# Mutating a helical minibinder against a putative response regulator

The target was a putative two-component system response regulator from Actinomycetes, possibly a single domain of it: MEGDAPIRFCVIDDHDIVLLGLEAMAEREPDLVFAGGAATVEEGRRLVARERPDVLLLDLRLDGRNSFDLCREVRADYPEIAIVMFTAFGNEELLATAIKAGATGYALKDASTAGLPEILRAVRRDGAYFDPRIANAALMAGMGSSGPTVLSERELTIVKLVAEGADNHEIAEQVHVSTHMVKFHVGTLLRRYGARTRTELVRVLMERHLI

The starting minibinder had 65 residues: MSEEELERWKEEYIEAFEILQERAREEGLSGRERARLLLELLDYAKRGIPPEEFLYKLEEYIRSR

Predicted structure:
């Protein structure tokens, strides 16, 4: 089975201790194969061409520059390789730039050796991995000061159905959305109004004259 | 808007990212599709669009695949 093959990965990072640490980590994981490391862009180019890994862990900073040009080059030449930016830093601009350059992953180095095996497995399984801390920080930094201050018509409909005792499947059918959307709306409303239960949410909204 | 209200609104976007990941896994979206959809979610957040609008577009995309 193709999914049973070891995950072959390469690392491009100009810190030797990172390369050694990842090699040692892989030796303890039977489903991971460290296919090689490189400390420069030029060495990295040759490494990728030779090894054709399943996953490339690419440091954001190489040779005093960002590595996005190398990321674009690898994506263009080897579209089958999943490229994961592996970096100490992250923000919205860097995350967006990495995705535009062809990365399907973004991981923080502070995930020592303990977390990286699961990241590699997620990339093999899903084709992508985005560290929630970076993704969430990027979303929060992108936000303006505006937000919903009143219930939308859809939110109102959902809350009325909740108050009538409908479950999420019944609500989803009635408002013609997925159950994921219903869960999102209910969860959002619980957080927005400081309620821990659906019953409490209805009470709070009634007390505030919003329904 | 108070800082508490703003933080709660930002939490809605965090939850939308979680839903994106779950739906993408359920529907077998490719890594490139997942990356592109995250980029769109980031753009929605940057523009101040309610996250439910992204989630409705996500479901339309899934249905039309």
């Amino acid at each position: 089975m193709e999914g049973d093959a070891p995950i072959r990965f390469c690392v491009i990072d100009d810190h030797d201790i990172v390369l050694l640490g990842l090699e040692a980590m892989a030796e303890r994981e039977p489903d991971l194969v460290f296919a090689g490391g490189a400390a420069t862009v030029e060495e990295g180019r040759r490494l990728v061409a030779r090894e054709r890994p399943d996953v490339l862990l690419l440091d954001l900073r190489l040779d005093g520059r960002n590595s996005f040009d190398l990321c674009r080059e690898v994506r263009a030449d080897y579209p089958e390789i999943a490229i994961v930016m592996f970096t100490a830093f992250g923000n919205e601009e860097l995350l967006a730039t990495a995705i535009k350059a062809g990365a399907t992953g973004y991981a923080l180095k502070d995930a020592s050796t303990a977390g990286l095996p699961e990241i590699l497995r997620a990339v093999r399984r899903d084709g992508a991995y985005f560290d929630p801390r970076i993704a969430n920080a990027a979303l929060m930094a992108g936000m303006g000061s505006s937000g919903p201050t009143v219930l939308s018509e859809r939110e109102l409909t959902i809350v009325k159905l909740v108050a009538e005792g409908a479950d999420n499947h019944e609500i989803a059918e009635q408002v013609h959305v997925s159950t994921h959307m219903v869960k999102f709306h209910v969860g959002t409303l619980l957080r927005r109004y400081g309620a821990r239960t659906r019953t409490e949410l209805v009470r709070v909204l009634m007390e505030r004259h919003l329904i | 808007m108070s800082e508490e209200e703003l933080e709660r609104w930002k939490e809605e976007y965090i939850e939308a990212f979680e839903i994106l990941q779950e739906r993408a896994r359920e529907e077998g979206l490719s890594g490139r599709e997942r990356a592109r959809l995250l980029l769109e979610l980031l753009d929605y957040a940057k523009r101040g669009i309610p996250p439910e609008e992204f989630l409705y577009k996500l479901e339309e995309y899934i249905r039309s695949r």

In the starting complex, binder helix 2 lay along a largely hydrophobic target patch that included Leu95, Ile99, Phe130 and Leu139. Helix 1 reached target Met140 and Met143 and, together with helix 3, the surface around Phe184. Throughout, residues numbered up to 65 are the binder's, and higher numbers are the target's. All structures and outcomes here were computed, and none was measured.

Each variant was made from the best design so far, called the baseline, and compared with it.

## E11D/E26L/G31N

Binder Glu26 hydrogen-bonded to target His180, Glu11 grazed Arg191, and Gly31 sat at the edge of Thr104 and the Asp126–Ala128 loop. The predicted effect on binding was a large reduction. The variant could not be placed reliably on the target, leaving the responsible mutation unclear.

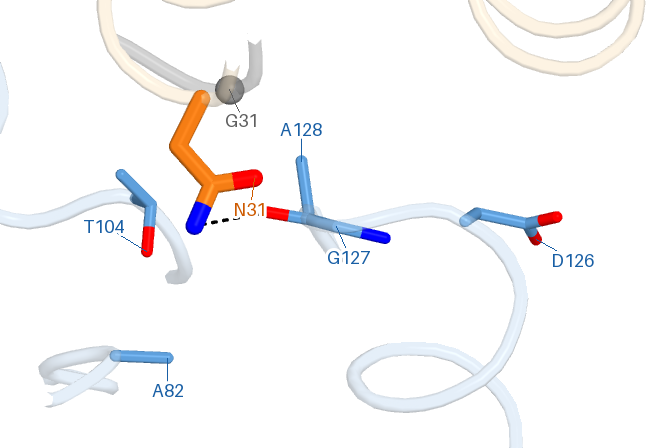
G31N near target Thr104 and Asp126–Ala128, with the old residue gray, the new one orange and the target's residues blue. These views use one predicted model apiece and draw its polar contacts as dashes; a bond that most other predictions lack is treated as absent in the text.

## L42M

Leu42, on helix 2, rested against target Leu95, Ala138 and Leu139. The modelled interface after L42M was plausibly more stable, and this variant became the baseline. Methionine kept those partners and added Glu92 and Ala96, probably because its longer, flexible chain reached farther across the patch.

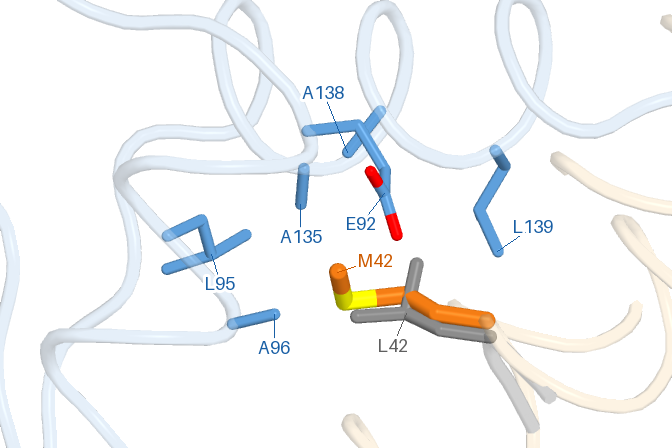
L42M among target Glu92, Leu95, Ala96, Ala138 and Leu139.

## K57S

Lys57, on helix 3, had no consistent target partner. The prediction classed K57S as affinity-enhancing, and it was carried forward. The binder shifted, with Ser57 touching target Phe184 and hydrogen-bonding to Thr188 and Arg191. Binder Glu40 also gained Met181, and Tyr44 gained Phe184. A short, polar side chain may have allowed an approach that lysine's length and charge discouraged.

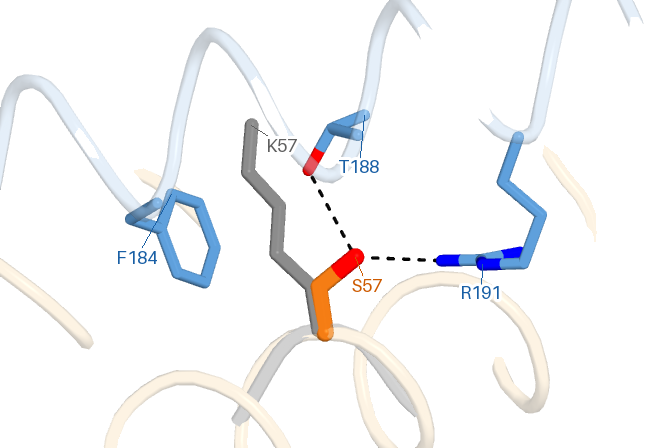
K57S beside target Phe184, Thr188 and Arg191, with the old binder overlaid on the new pose.

## A35Y

Ala35, on helix 2, nestled against target Ile99, Thr104 and Phe130. The computed effect of tyrosine was a large loss of binding. No dependable pose emerged, suggesting that a space suited to a methyl group could not take an aromatic ring.

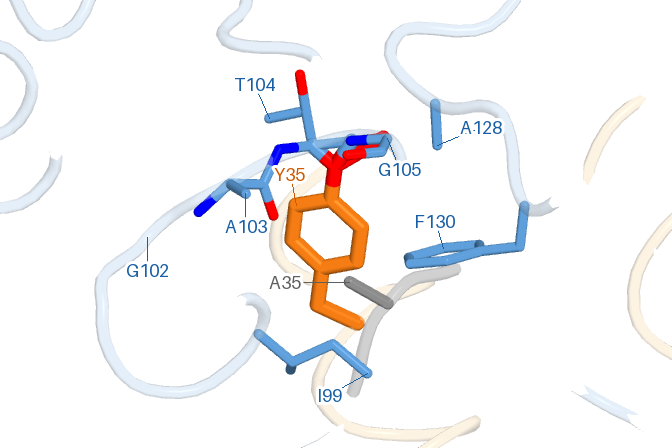
A35Y among target Ile99, Thr104 and Phe130.

## Q21I/I49K/E53D

Binder Gln21 brushed target Phe130, Ile49 in a loop touched Pro148, and Glu53 formed a salt bridge with Arg191. The predicted interface was plausibly less stable. The pose moved, and none of the replacements held a steady contact. Aspartate may have been too short for the bridge, and lysine a poor partner for proline.

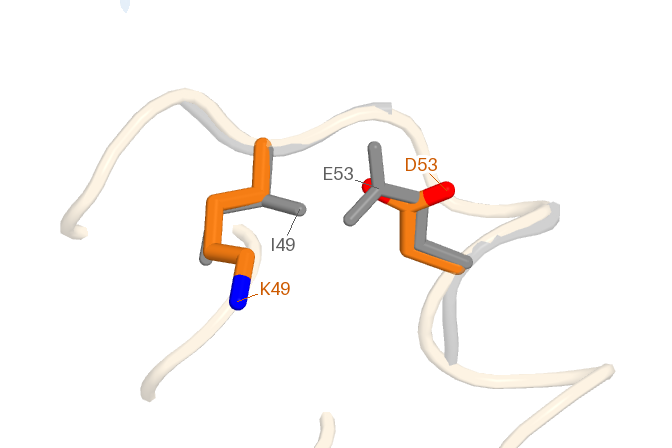
E53D and I49K, with the old binder overlaid on the new pose and no target residue near enough to draw.

## A35Y/E53W/R65L

Ala35 sat against target Ile99, Thr104 and Phe130, Glu53 paired with Arg191, and the terminal Arg65 grazed His180. This variant was predicted to be strongly affinity-reducing. Its placement was uncertain; A35Y had done similar damage alone and could have been sufficient here.

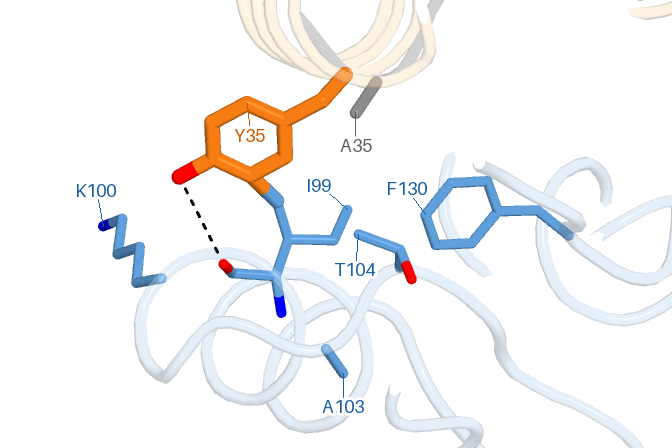
A35Y near target Ile99, Lys100, Thr104 and Phe130.

## F54I

Phe54, on helix 3, leaned on target Phe184. The expected effect on binding was a large reduction. Isoleucine still reached Phe184, but binder Arg34 lost its salt bridge to Asp126, and Ala35 lost Thr104. The ring may have supported the packing that positioned helix 2, since the local contact did not explain the loss.

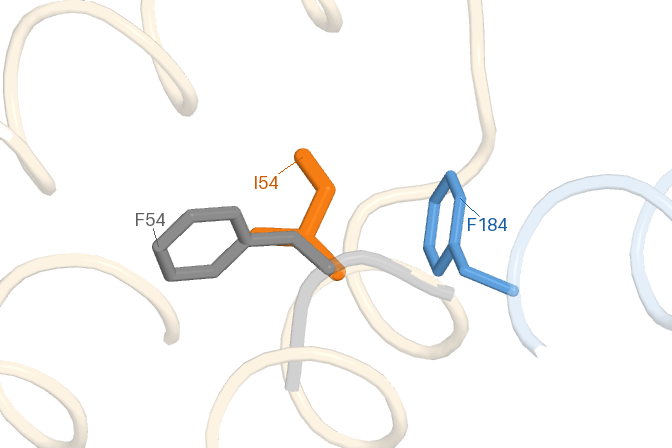
F54I beside target Phe184, with the old binder overlaid on the new pose.

## A35I/L37F/M42I

Along helix 2, Ala35 faced target Ile99 and Phe130, Leu37 met Phe184, and Met42 covered the Leu95 patch. The modelled interface was plausibly far less stable, with no reliable pose. Crowding at position 35 would fit the tyrosine result, although the other mutations could have contributed.

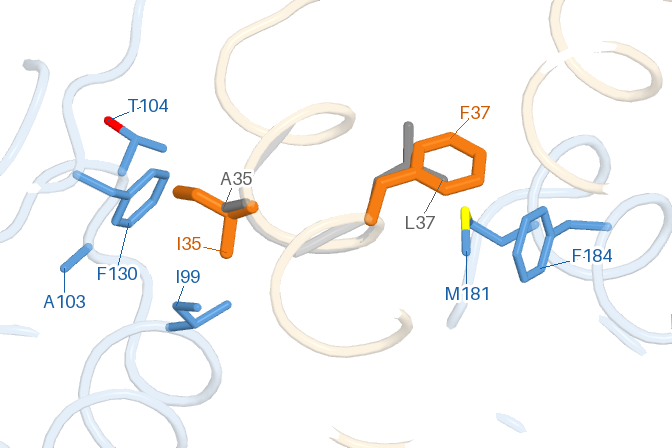
A35I and L37F overlaid on the earlier pose, near target Ile99, Phe130, Met181 and Phe184.

## L6W/I14Q/L29R

On helix 1, Leu6 touched target Met143 and Ile14 touched Asn136; Leu29, in the following loop, skimmed Asp126. The variant was computed to be strongly affinity-reducing. Trp6 retained Met143, but Gln14 and Arg29 made only marginal contacts, and binder Arg25 and Arg34 lost their bridges to Asp126. Another arginine nearby may have disturbed those pairings.

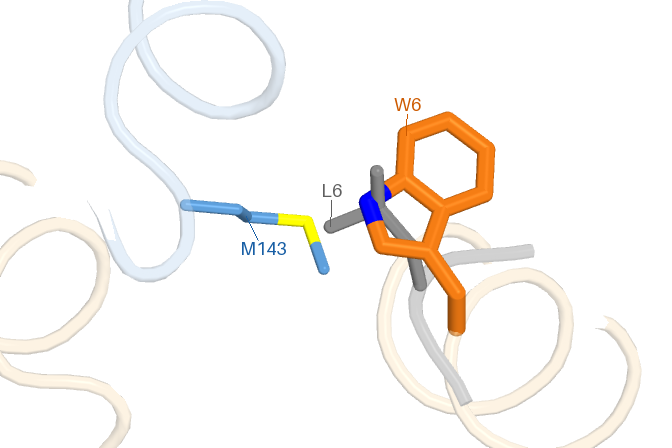
L6W beside target Met143.

## R34Y/Y44F/A45V

Arg34 held target Asp126 through a salt bridge and a hydrogen bond to its backbone. Tyr44 touched Phe184 and hydrogen-bonded to Thr188, while Ala45 met Leu139 and the Gly144 backbone. The predicted effect was a large drop in binding. All the replacements still touched the target, but those polar bonds disappeared, suggesting that extra hydrophobic contact could not replace them.

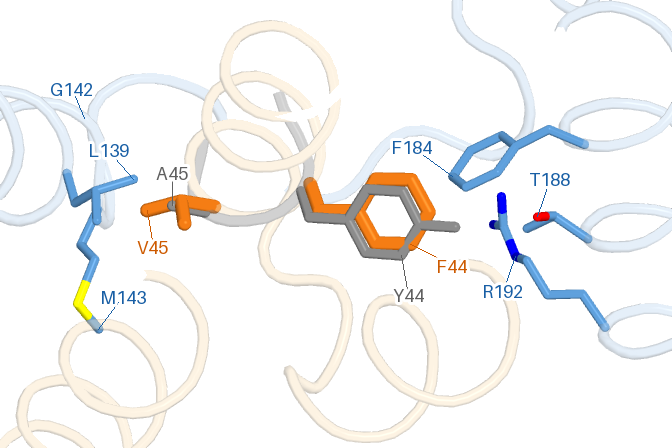
A45V and Y44F near target Leu139, Met143, Phe184 and Thr188.

## M42Y

Met42 lay against target Glu92, Leu95, Ala96 and Leu139. With tyrosine, the computed interface was plausibly much less stable. Tyr42 gained a hydrogen bond to the Ala135 backbone but lost Glu92 and Ala96, and binder Lys46 lost its salt bridge to Glu92. The rigid ring probably fitted less well than either leucine or methionine, displacing its neighbours.

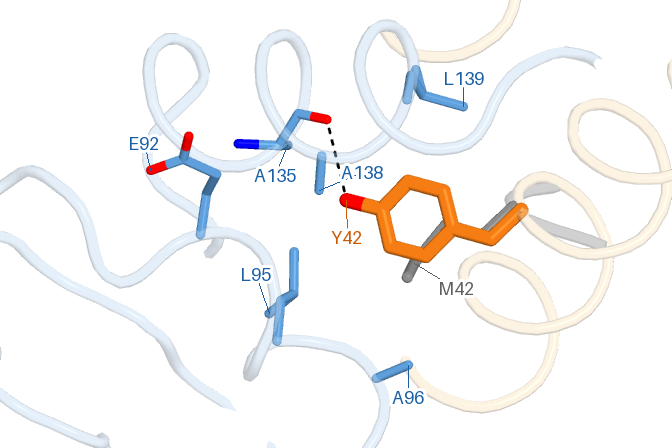
M42Y among target Glu92, Leu95, Ala135 and Leu139.

## Y44L

Tyr44, on helix 2, contacted target Phe184 and hydrogen-bonded to Thr188. The prediction classed Y44L as affinity-reducing. Leucine kept neither partner, probably because it lacked the ring's reach, and binder Tyr61 also lost Phe184.

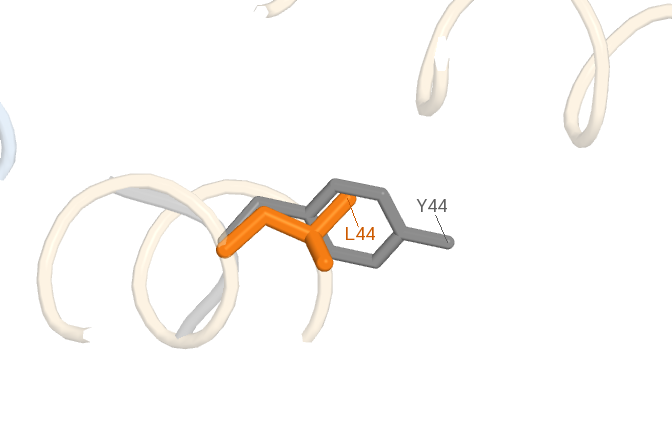
Y44L, with the old binder overlaid on the new pose and no target residue within drawing range.

## G31N/R32Q/Y61T

Gly31 bordered the target's Asp126 loop, Arg32 lay near the like-charged Arg75, and Tyr61 covered His180, Met181 and Phe184. The modelled effect on binding was a large reduction, and no trustworthy pose was found. Asparagine may have crowded the loop, or threonine left too much surface uncovered; neither was tested alone.

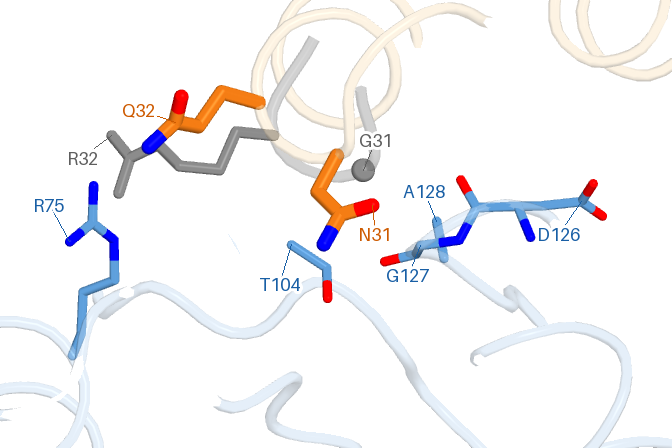
G31N and R32Q overlaid on the earlier pose, near target Arg75, Thr104 and Asp126.

## S30T/R36E/E40A

Ser30, in a loop, grazed target Asp126. On helix 2, Arg36 lightly touched Ile99, Val177 and Met181, while Glu40 bridged to Arg154 and contacted Met181 and Phe184. The predicted interface was plausibly more stable, and all three mutations entered the baseline.

Glu36 took over the Arg154 bridge and settled against Val177 and Met181. Ala40 kept Phe184, and Thr30 remained peripheral. Elsewhere, binder Arg32 gained hydrogen bonds to the target backbone, while Tyr44 lost Phe184 and its hydrogen bond to Thr188. Reversing the charge near Arg154 may have helped, but no mutation was isolated.

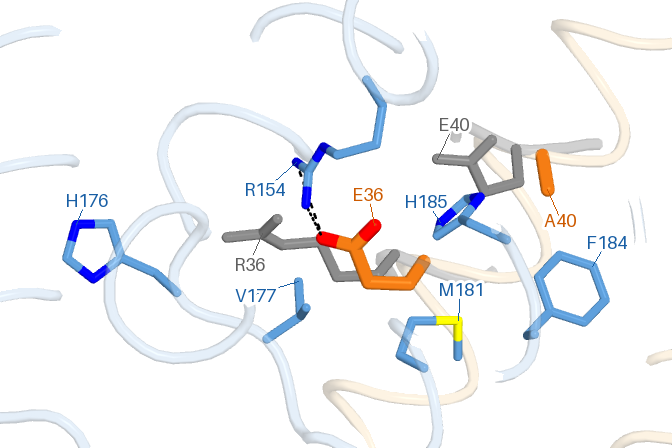
R36E and E40A near target Arg154, Val177, Met181 and Phe184.

## L6A/K10L/E53A

Leu6 touched target Met143, Lys10 lay across Met140 and Met143, and Glu53 now only brushed Arg191. The variant was predicted to be affinity-reducing. Leu10 kept both methionines, but Ala6 scarcely reached Met143, Ala53 had no steady partner, and binder Ile14 lost Met140. Thinner packing along helix 1 was one possible cause.

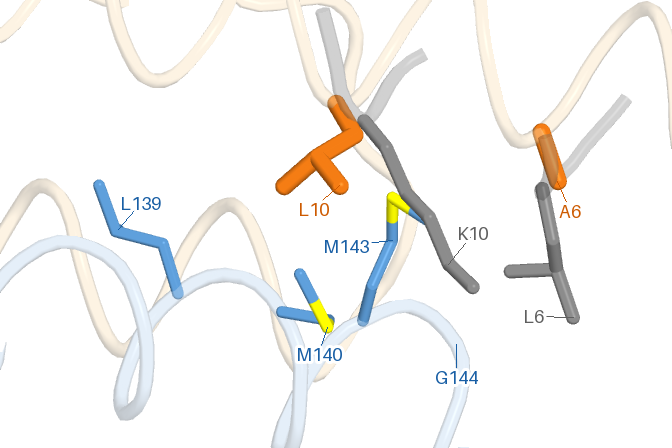
K10L and L6A near target Met140 and Met143.

## R32Q/L37Q/Y44F

Arg32 hydrogen-bonded to the backbones of target Ile99 and Gly102, Leu37 touched Met181 and Phe184, and Tyr44 met Thr188. The computed effect on binding was roughly neutral, so the baseline stayed. Gln32 hydrogen-bonded to Arg75, Gln37 kept Phe184, and Phe44 kept Thr188. Relief of repulsion with Arg75 may have offset the lost contacts.

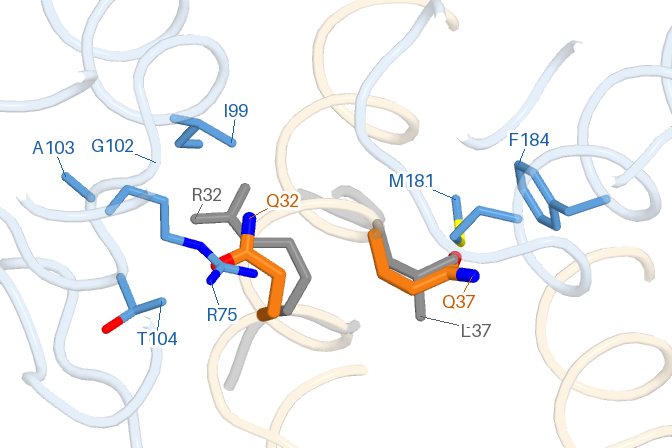
R32Q and L37Q near target Arg75, Ile99, Gly102, Met181 and Phe184.

## R32V

Arg32 made its bonds to the target backbone while sitting close to the positive Arg75. After R32V, the modelled interface was plausibly as stable as before, and the mutation was not kept. Valine only skimmed Arg75 and Thr104, suggesting that arginine's bonds and repulsion had roughly cancelled.

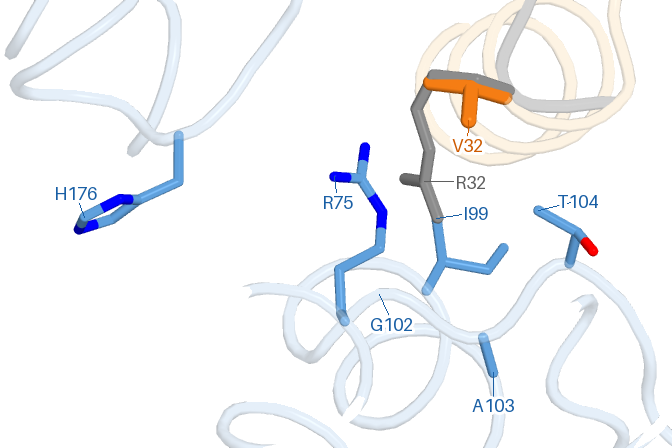
R32V near target Arg75, Ile99, Gly102 and Thr104.

## E36D

Glu36 bridged to target Arg154 and touched Val177 and Met181. The prediction classed E36D as affinity-neutral, and glutamate was retained. Aspartate lost Val177 but preserved the bridge and Met181, so charge appeared to matter more than length.

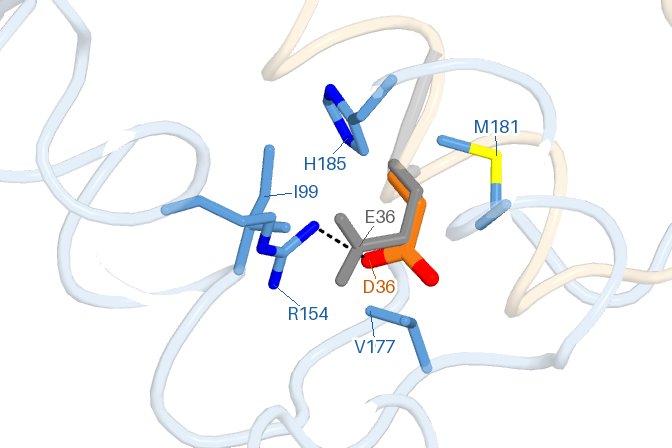
E36D beside target Arg154, Val177 and Met181.

## The final design: S30T/R36E/E40A/L42M/K57S

The best design, predicted to bind far better than the start, was: MSEEELERWKEEYIEAFEILQERAREEGLTGRERAELLLALMDYAKRGIPPEEFLYSLEEYIRSR

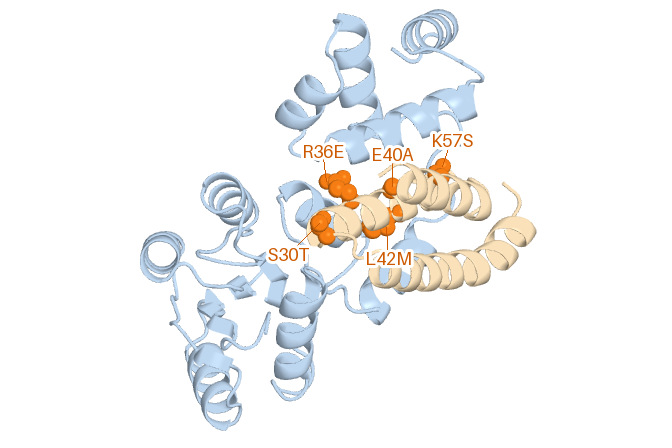
The final complex, with the target pale blue, the binder pale orange and the mutated side chains as orange spheres.

## What this target wants from a binder

The predictions favored an interface carried by helix 2. It combined a small Ala35 against target Ile99, Thr104 and Phe130 with a flexible, hydrophobic Met42 against Leu95 and Leu139. Binder Leu38, Leu39 and Leu41 completed that face but were never varied. Around it, the favored designs had complementary charges: Arg34 for target Asp126, and either acidic residue at position 36 for Arg154, although Arg34 was removed and the acid introduced only alongside other mutations.

Near target Phe184 and Thr188, the predictions favored a small, polar Ser57 and aromatic rings at binder positions 44 and 54. Support for Tyr61, and for hydrophobic Leu6 and Ile14 on helix 1, was less direct. Position 32 tolerated change.

The predictions argued against bulk at position 35, tyrosine at 42, and trading the rings at 44 or 54 for branched aliphatic chains. Asparagine at 31 was also suspect. Several large predicted losses coincided with Ala35 losing target Thr104, so the favored binder appeared to be one that kept that end of helix 2 closely seated.